# Minibinder variants against RimI

The target was the ribosomal protein S18 acetylase RimI from Hyphomicrobiales.

Target sequence: MDHIALTTFREIADTDFDDVADALIEMQAHYRAVCPARDVIIDGLRSRPAGSRILLACENDEIAGFACFSAIYPGPGLTSGFFLKELYVRHNRRGAGLGKRLMTRLAEIARQEGHGRIDWTADADDLRLQHFYEMLGGRALPEKRFFRIAGAKLKELAEM

Starting binder: MDAFEEFYAETYLYLYDDLTDEQIRQMAGIRQYFKANQDELGEEGKQELREALLEVVESIEAQ

The two are predicted to dock like this:
């Protein structure tokens, strides 16, 4: 190996919001998902719920990837864990196992804080990504389904 | 956990972003061979499978 890039891991700070917004915009484009205006994203970061945590992987003070997660209680056996909402490696920082390194750091944080698991979801048709999670030691839970209620249906339910 | 399965997993995880669909298919074939023959493989046979995995992904390191 001719050289090794230095990668550091740290949680988001207010000074990162511009750079994180750019990384989130890239992520939405990568998945061809709806993306709000940049200032809406920055406002969302600034006002994010307490407990919404973002782990950054940085190379030379540039964001190379991130993991968005929250602690959840209770869970199986009435114990706490993390729920991982997003895991993303930026396009120009692909390779060298950065996704694995983010997951490893997240697991390390979970252990240090006394949590026994990390839960997440993956798209049912993304077999490549599901295999990545299985190689990390994750287990798909086929007995569970993810449900969502949103938009007009959420409003209707709240008004019942 | 068998050492071959660990090596397979580490290889897949390290190269995840760079593997082509063809390389993934070839890696899967090697793993299937291991699973079908694991009770008959000795350490030399497992080493040959690890070398086969490295050959499949060799072009990534040349990029």

Every structure and binding outcome here was predicted, and none was measured.

## Step 1: Y14M and L19E

With Y14M and L19E included, the binder was predicted to fall far short of its parent, the starting design. Binder Y14, in helix 1, had rested on target A96 and shared a backbone hydrogen bond with target G97, while the backbone of binder loop residue L19 had bonded to target R128. The variant could not be placed reliably, and neither mutation could be blamed alone.

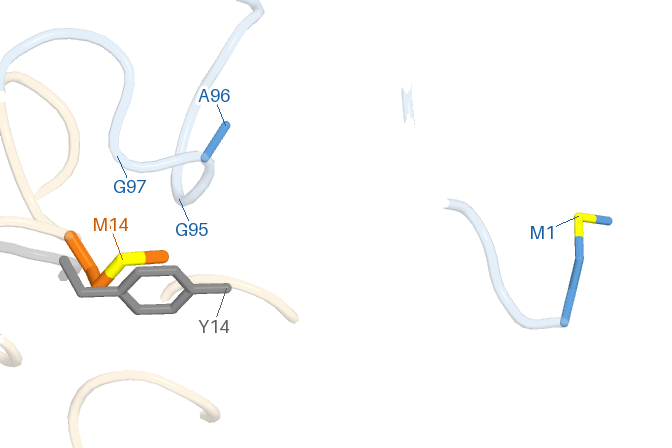
Y14M beside target M1, G95, A96 and G97, with the old side chain gray, the new one orange and target residues blue. The close-ups each come from a single predicted structure, whose polar contacts are dashed; a bond that most other predictions lack is treated as absent in the text.

## Step 2: Y8L and A9R

When the binder carried Y8L and A9R, its predicted affinity fell sharply. Both helix 1 positions had touched target M135, and binder Y8 had also packed against and hydrogen-bonded to target H131. No dependable binding mode emerged. Leucine cannot make that bond, and arginine may have crowded a space suited to alanine.

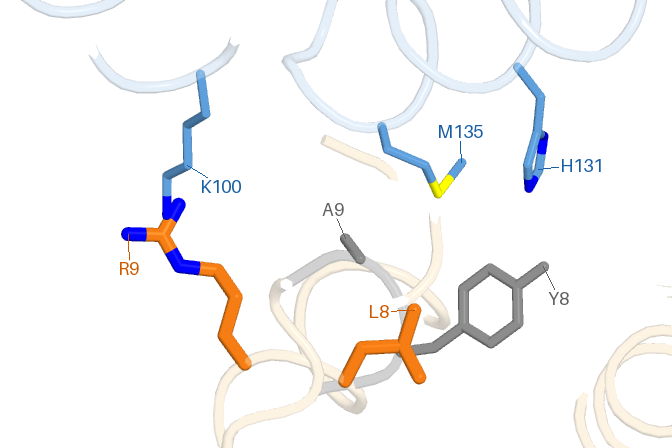
Y8L and A9R laid onto the parent's pose, near target K100, H131 and M135.

## Step 3: D18N

Variant D18N was predicted to be strongly affinity-enhancing and became the parent. In the binder's loop, aspartate had only grazed target G95 and R128, whereas asparagine settled against target R94 and G95. Binder Y14 also gained packing with target G95 and G97 and a backbone bond to A96. Removing a charge beside binder D17 may have helped this stretch fit the target loop.

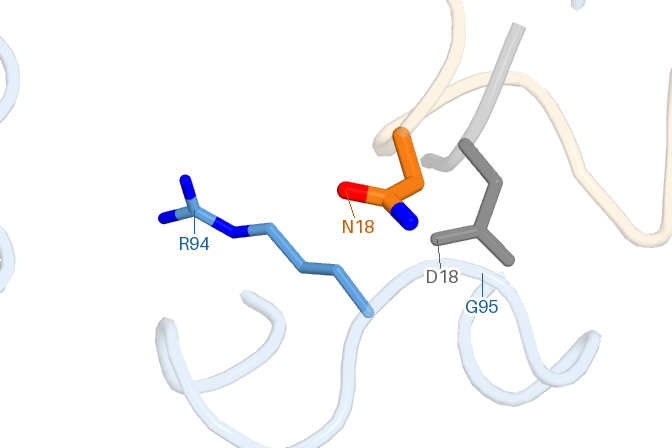
D18N with target R94 and G95.

## Step 4: Y14S

Y14S was likely a wash for predicted binding and was not kept. Serine gave up the packing against target G95, A96 and G97 but retained both backbone hydrogen bonds, and the backbone of binder T20 gained a bond to target R128. This suggested that the main chain at position 14 mattered more than the ring.

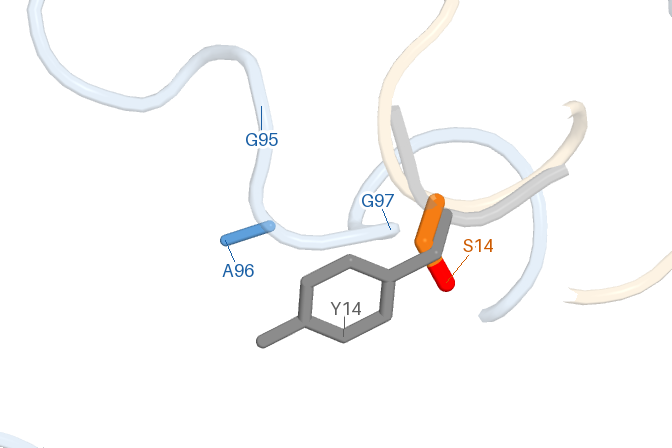
Y14S with target G95, A96 and G97.

## Step 5: L13F and Y14E

With L13F and Y14E in helix 1, the binder was expected to underperform the parent. Binder L13 had nestled among target K100, F132, M135 and L136. Phenylalanine lost F132, glutamate found no lasting partner, and the binder shifted, losing the bond from its Y12 to the target R128 backbone. Either extra bulk at 13 or lost backbone bonds at 14 could have been responsible.

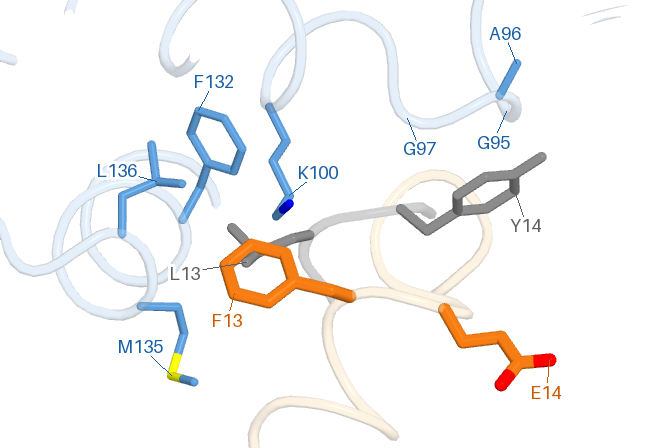
L13F and Y14E with target G95, A96, G97, K100, F132, M135 and L136.

## Step 6: L13N and T20D

When the binder carried L13N and T20D, its computed affinity dropped steeply, and no trustworthy complex was obtained. Binder loop residue T20 had only brushed target R128. Putting a polar asparagine in the largely hydrophobic site of binder L13 therefore seemed the likelier cause, though the mutations were not separated.

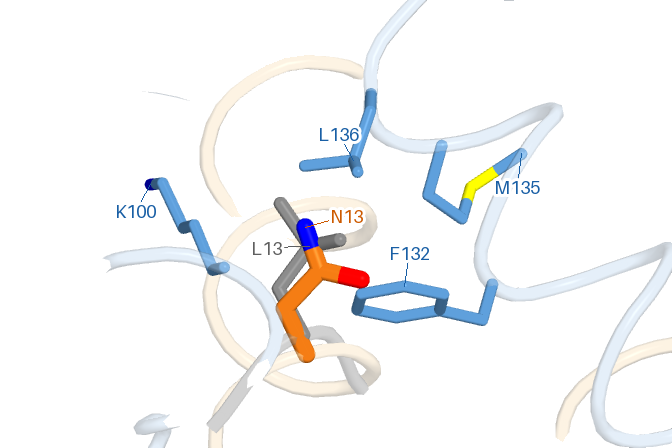
L13N with target K100, F132, M135 and L136.

## Step 7: E10D

Variant E10D was modelled as affinity-preserving, and the parent stayed. This helix 1 glutamate had made no consistent contact, while the shorter aspartate formed a salt bridge with target K100. The cost of shedding water may have offset what the charge pair offered.

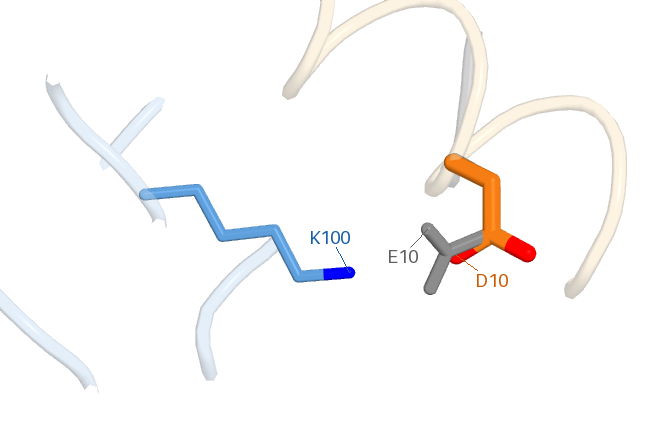
E10D with target K100.

## Step 8: Y12F and D17E

Y12F with D17E was likely a major setback for predicted binding. Binder Y12 had lain against target H131 and F132 and bonded to the R128 backbone. Binder D17 had touched target R94 and bonded to the G95 backbone. The variant had no convincing placement, perhaps because of the missing hydroxyl, the longer acid or both.

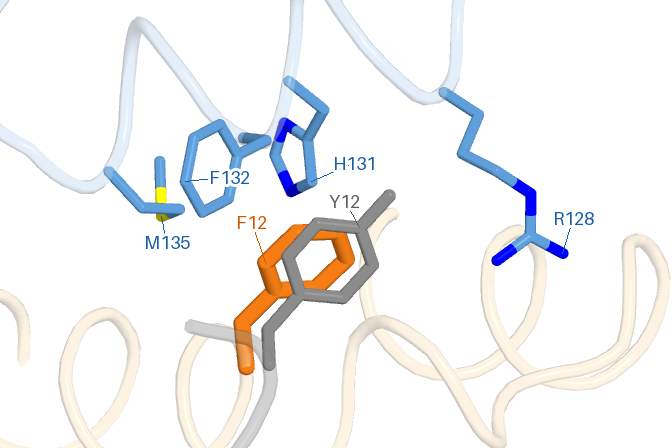
Y12F with target R128, H131, F132 and M135.

## Step 9: Y16F

With Y16F included, the binder was predicted to bind more weakly than the parent. At the end of helix 1, phenylalanine still met target L129 and F132 and kept its backbone bond to target R128, but no longer packed against that arginine. The hydroxyl appeared useful, although the contacts did not fully explain why.

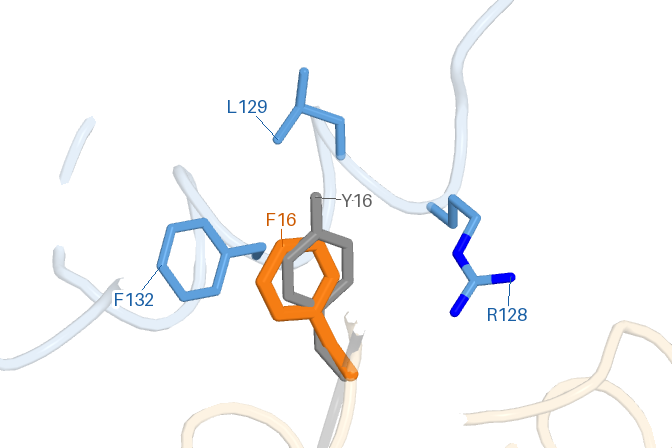
Y16F with target R128, L129 and F132.

## Step 10: L15Y and I24F

When the binder carried L15Y and I24F, its predicted affinity rose, and both mutations were carried forward. In helix 2, isoleucine had reached only target R128, whereas phenylalanine spanned L127, R128 and H131. Binder Y12 and R31 also picked up target M135. Position 15 loosened its contact with target G95, so the broader ring at 24 seemed the likelier contributor.

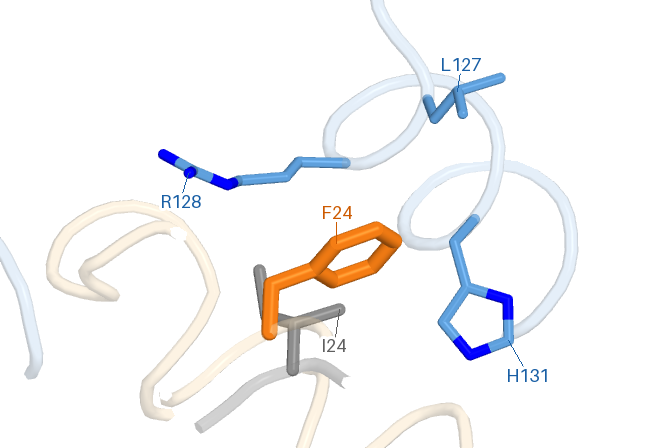
I24F with target L127, R128 and H131.

## Step 11: Y16M and R31E

Variant Y16M/R31E was computed to be strongly affinity-lowering. Methionine kept target F132 but traded L129 for R128, while the helix 2 glutamate exchanged packing on target M135 for a hydrogen bond to H131. Binder Y8 lost its own bond to that histidine, and binder F24 lost target L127 and H131. Together the mutations apparently unsettled the surrounding aromatic contacts.

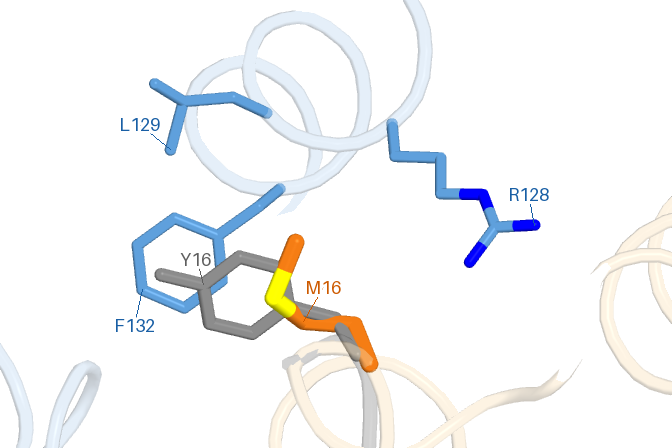
Y16M with target R128, L129 and F132.

## Step 12: Y12F and Y14E

Y12F with Y14E was likely a setback for modelled affinity. Phenylalanine preserved the ring contacts but lost the bond to the target R128 backbone, and glutamate let go of the target's G95–G97 loop. Binder Y16 and N18 lost target L129 and G95, respectively. New contacts, including a salt bridge from binder R31 to target E134, did not compensate.

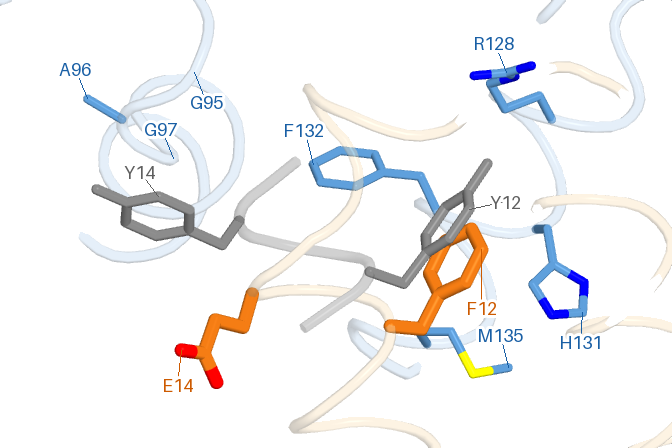
Y12F and Y14E with target G95–G97, R128, H131, F132 and M135.

## Step 13: D17I and F24Q

With D17I and F24Q included, the binder was expected to trail the parent badly, and its position on the target was uncertain. Isoleucine could not reproduce the aspartate's hydrogen bond to target G95, and glutamine lacked the flat face that had covered target L127, R128 and H131. Either loss might have sufficed.

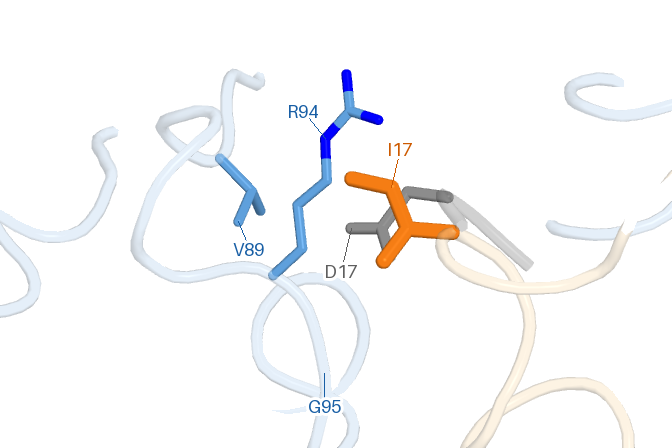
D17I with target V89, R94 and G95.

## Step 14: L19Y

When the binder carried L19Y, its predicted affinity fell a long way. Tyrosine kept the backbone bond to target R128 and added packing against it, but binder D17 lost its bond to target G95. The bulky ring may have distorted the binder's loop, costing more than the added contact returned.

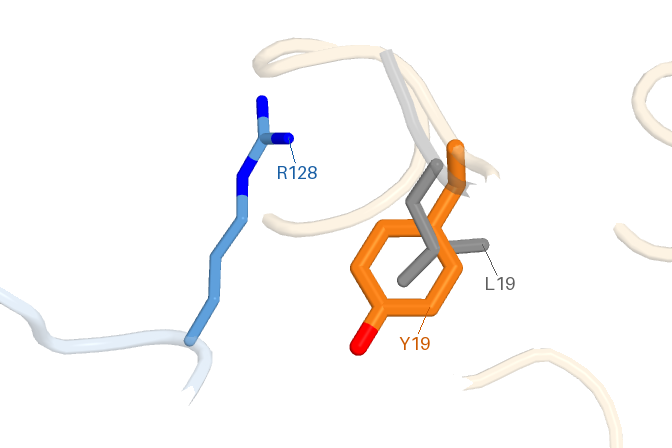
L19Y with target R128.

## Step 15: L19I and R31Y

Variant L19I/R31Y was predicted to be affinity-enhancing and became the parent. Isoleucine retained the backbone bond to target R128 and added packing there, with the bond from binder D17 intact. At position 31, arginine had touched only target M135, while tyrosine also met H131, a plausible partner for a ring. Their separate contributions remained unknown.

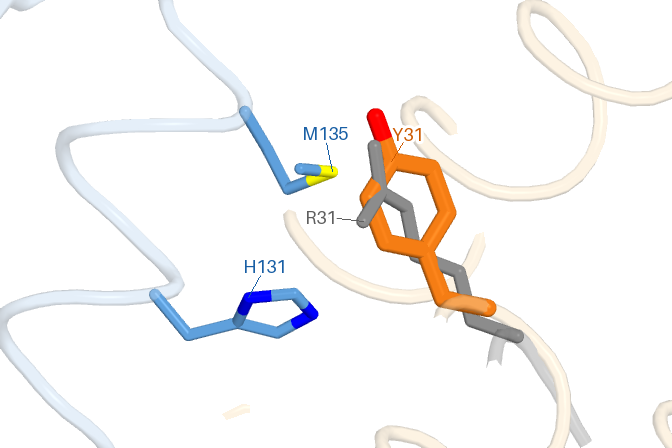
R31Y with target H131 and M135.

## Step 16: Y14T and D17E

Y14T with D17E was likely a severe setback for computed binding. Binder Y14 had contacted target M1 and G95–G97, with backbone bonds to A96 and G97, whereas threonine merely skimmed the two glycines. Glutamate kept the aspartate's contacts. The visible loss lay at 14, where a β-branched residue may have displaced the backbone, but a cost from D17E could not be excluded.

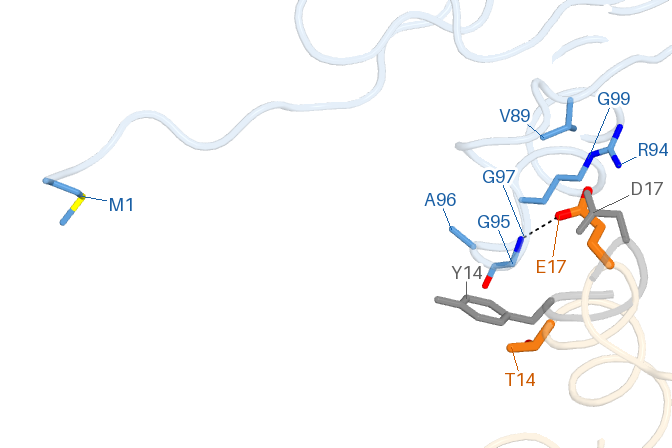
Y14T and D17E with target M1, V89, R94–G97 and G99.

## Step 17: L13F and I19Q

With L13F and I19Q included, the binder was predicted to underperform the parent by a wide margin. Phenylalanine reached the same target residues as leucine, but binder Y12 lost target M135 and binder Y14 lost target G97, as though the larger residue had nudged helix 1. Glutamine still touched target R128 but lost its backbone bond, another possible cause.

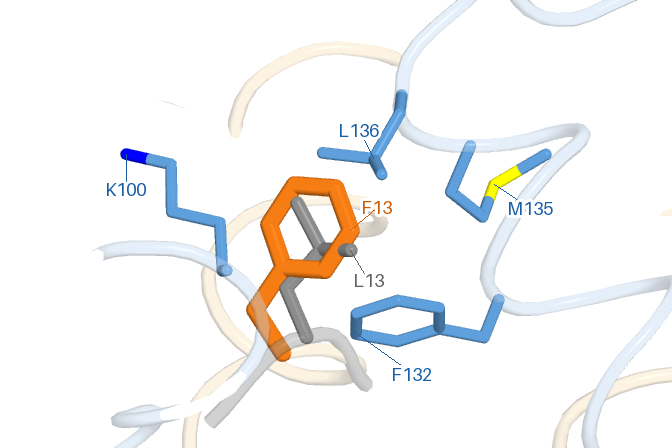
L13F with target K100, F132, M135 and L136.

## Step 18: Y14E and N18E

When the binder carried Y14E and N18E, its modelled affinity fell. Neither glutamate held a stable contact, so position 14 lost its packing and backbone bonds, and position 18 lost target R94. Added negative charge seemed poorly suited to this target loop despite its arginine.

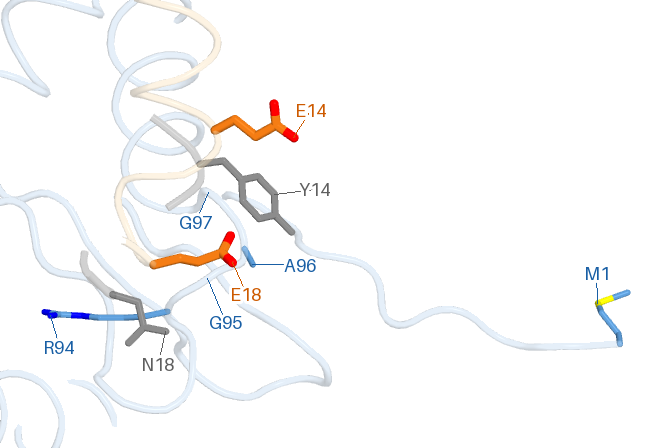
Y14E and N18E with target M1 and R94–G97.

## Step 19: F24I

Variant F24I was predicted to be strongly affinity-lowering. Restoring the starting isoleucine kept the contact with target R128 but gave up L127 and H131. This lone mutation isolated position 24 and supported the inference that the ring's wider reach had mattered in step 10.

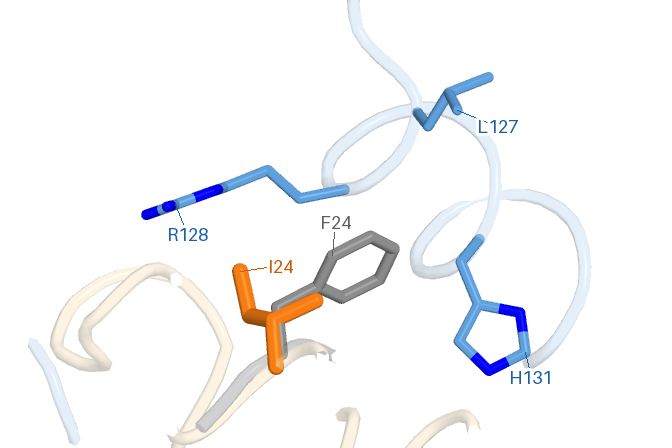
F24I with target L127, R128 and H131.

## Overall best design

The best design came from step 15 and carried L15Y, D18N, L19I, I24F and R31Y. Its interface was modelled with confidence, and it was predicted to bind far better than the start.

Final binder: MDAFEEFYAETYLYYYDNITDEQFRQMAGIYQYFKANQDELGEEGKQELREALLEVVESIEAQ

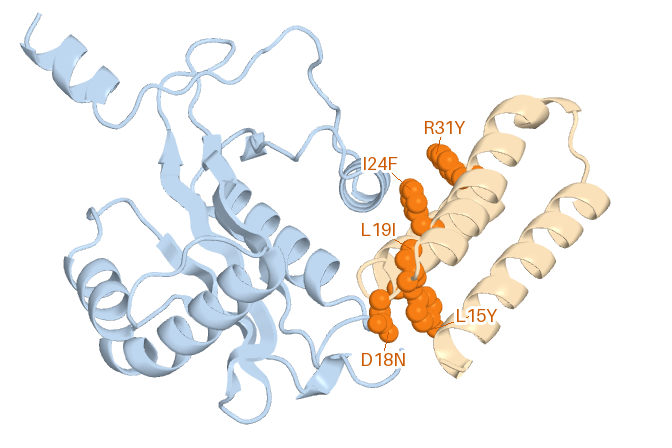
The whole final complex, with the target pale blue, the binder pale orange and side chains differing from the start as orange spheres.

## What the target wants from a binder

The predictions favored aromatic and hydrophobic side chains across the target's L127–L136 helix. On binder helix 1, that meant tyrosines at 8, 12 and 16, a small alanine at 9 and leucine at 13. On helix 2, phenylalanine at 24 had the clearest support, accompanied by Y31 and a salt bridge from D21 to target R128.

Against the target's R94–G97 loop, the predictions favored intact backbone bonds from binder position 14, which tyrosine and serine both allowed, along with aspartate at 17 and neutral asparagine at 18. Position 19 did best as an aliphatic residue whose backbone bonded to target R128.

The clearest things to avoid were losing the ring at 24, removing the hydroxyl at 16, and placing aspartate at 18 or tyrosine at 19. Phenylalanine at 12, phenylalanine or asparagine at 13, glutamate or threonine at 14, and replacements of D17 were also disfavored, though only tested in pairs. An added contact did not by itself raise predicted affinity, especially when an existing hydrogen bond was lost.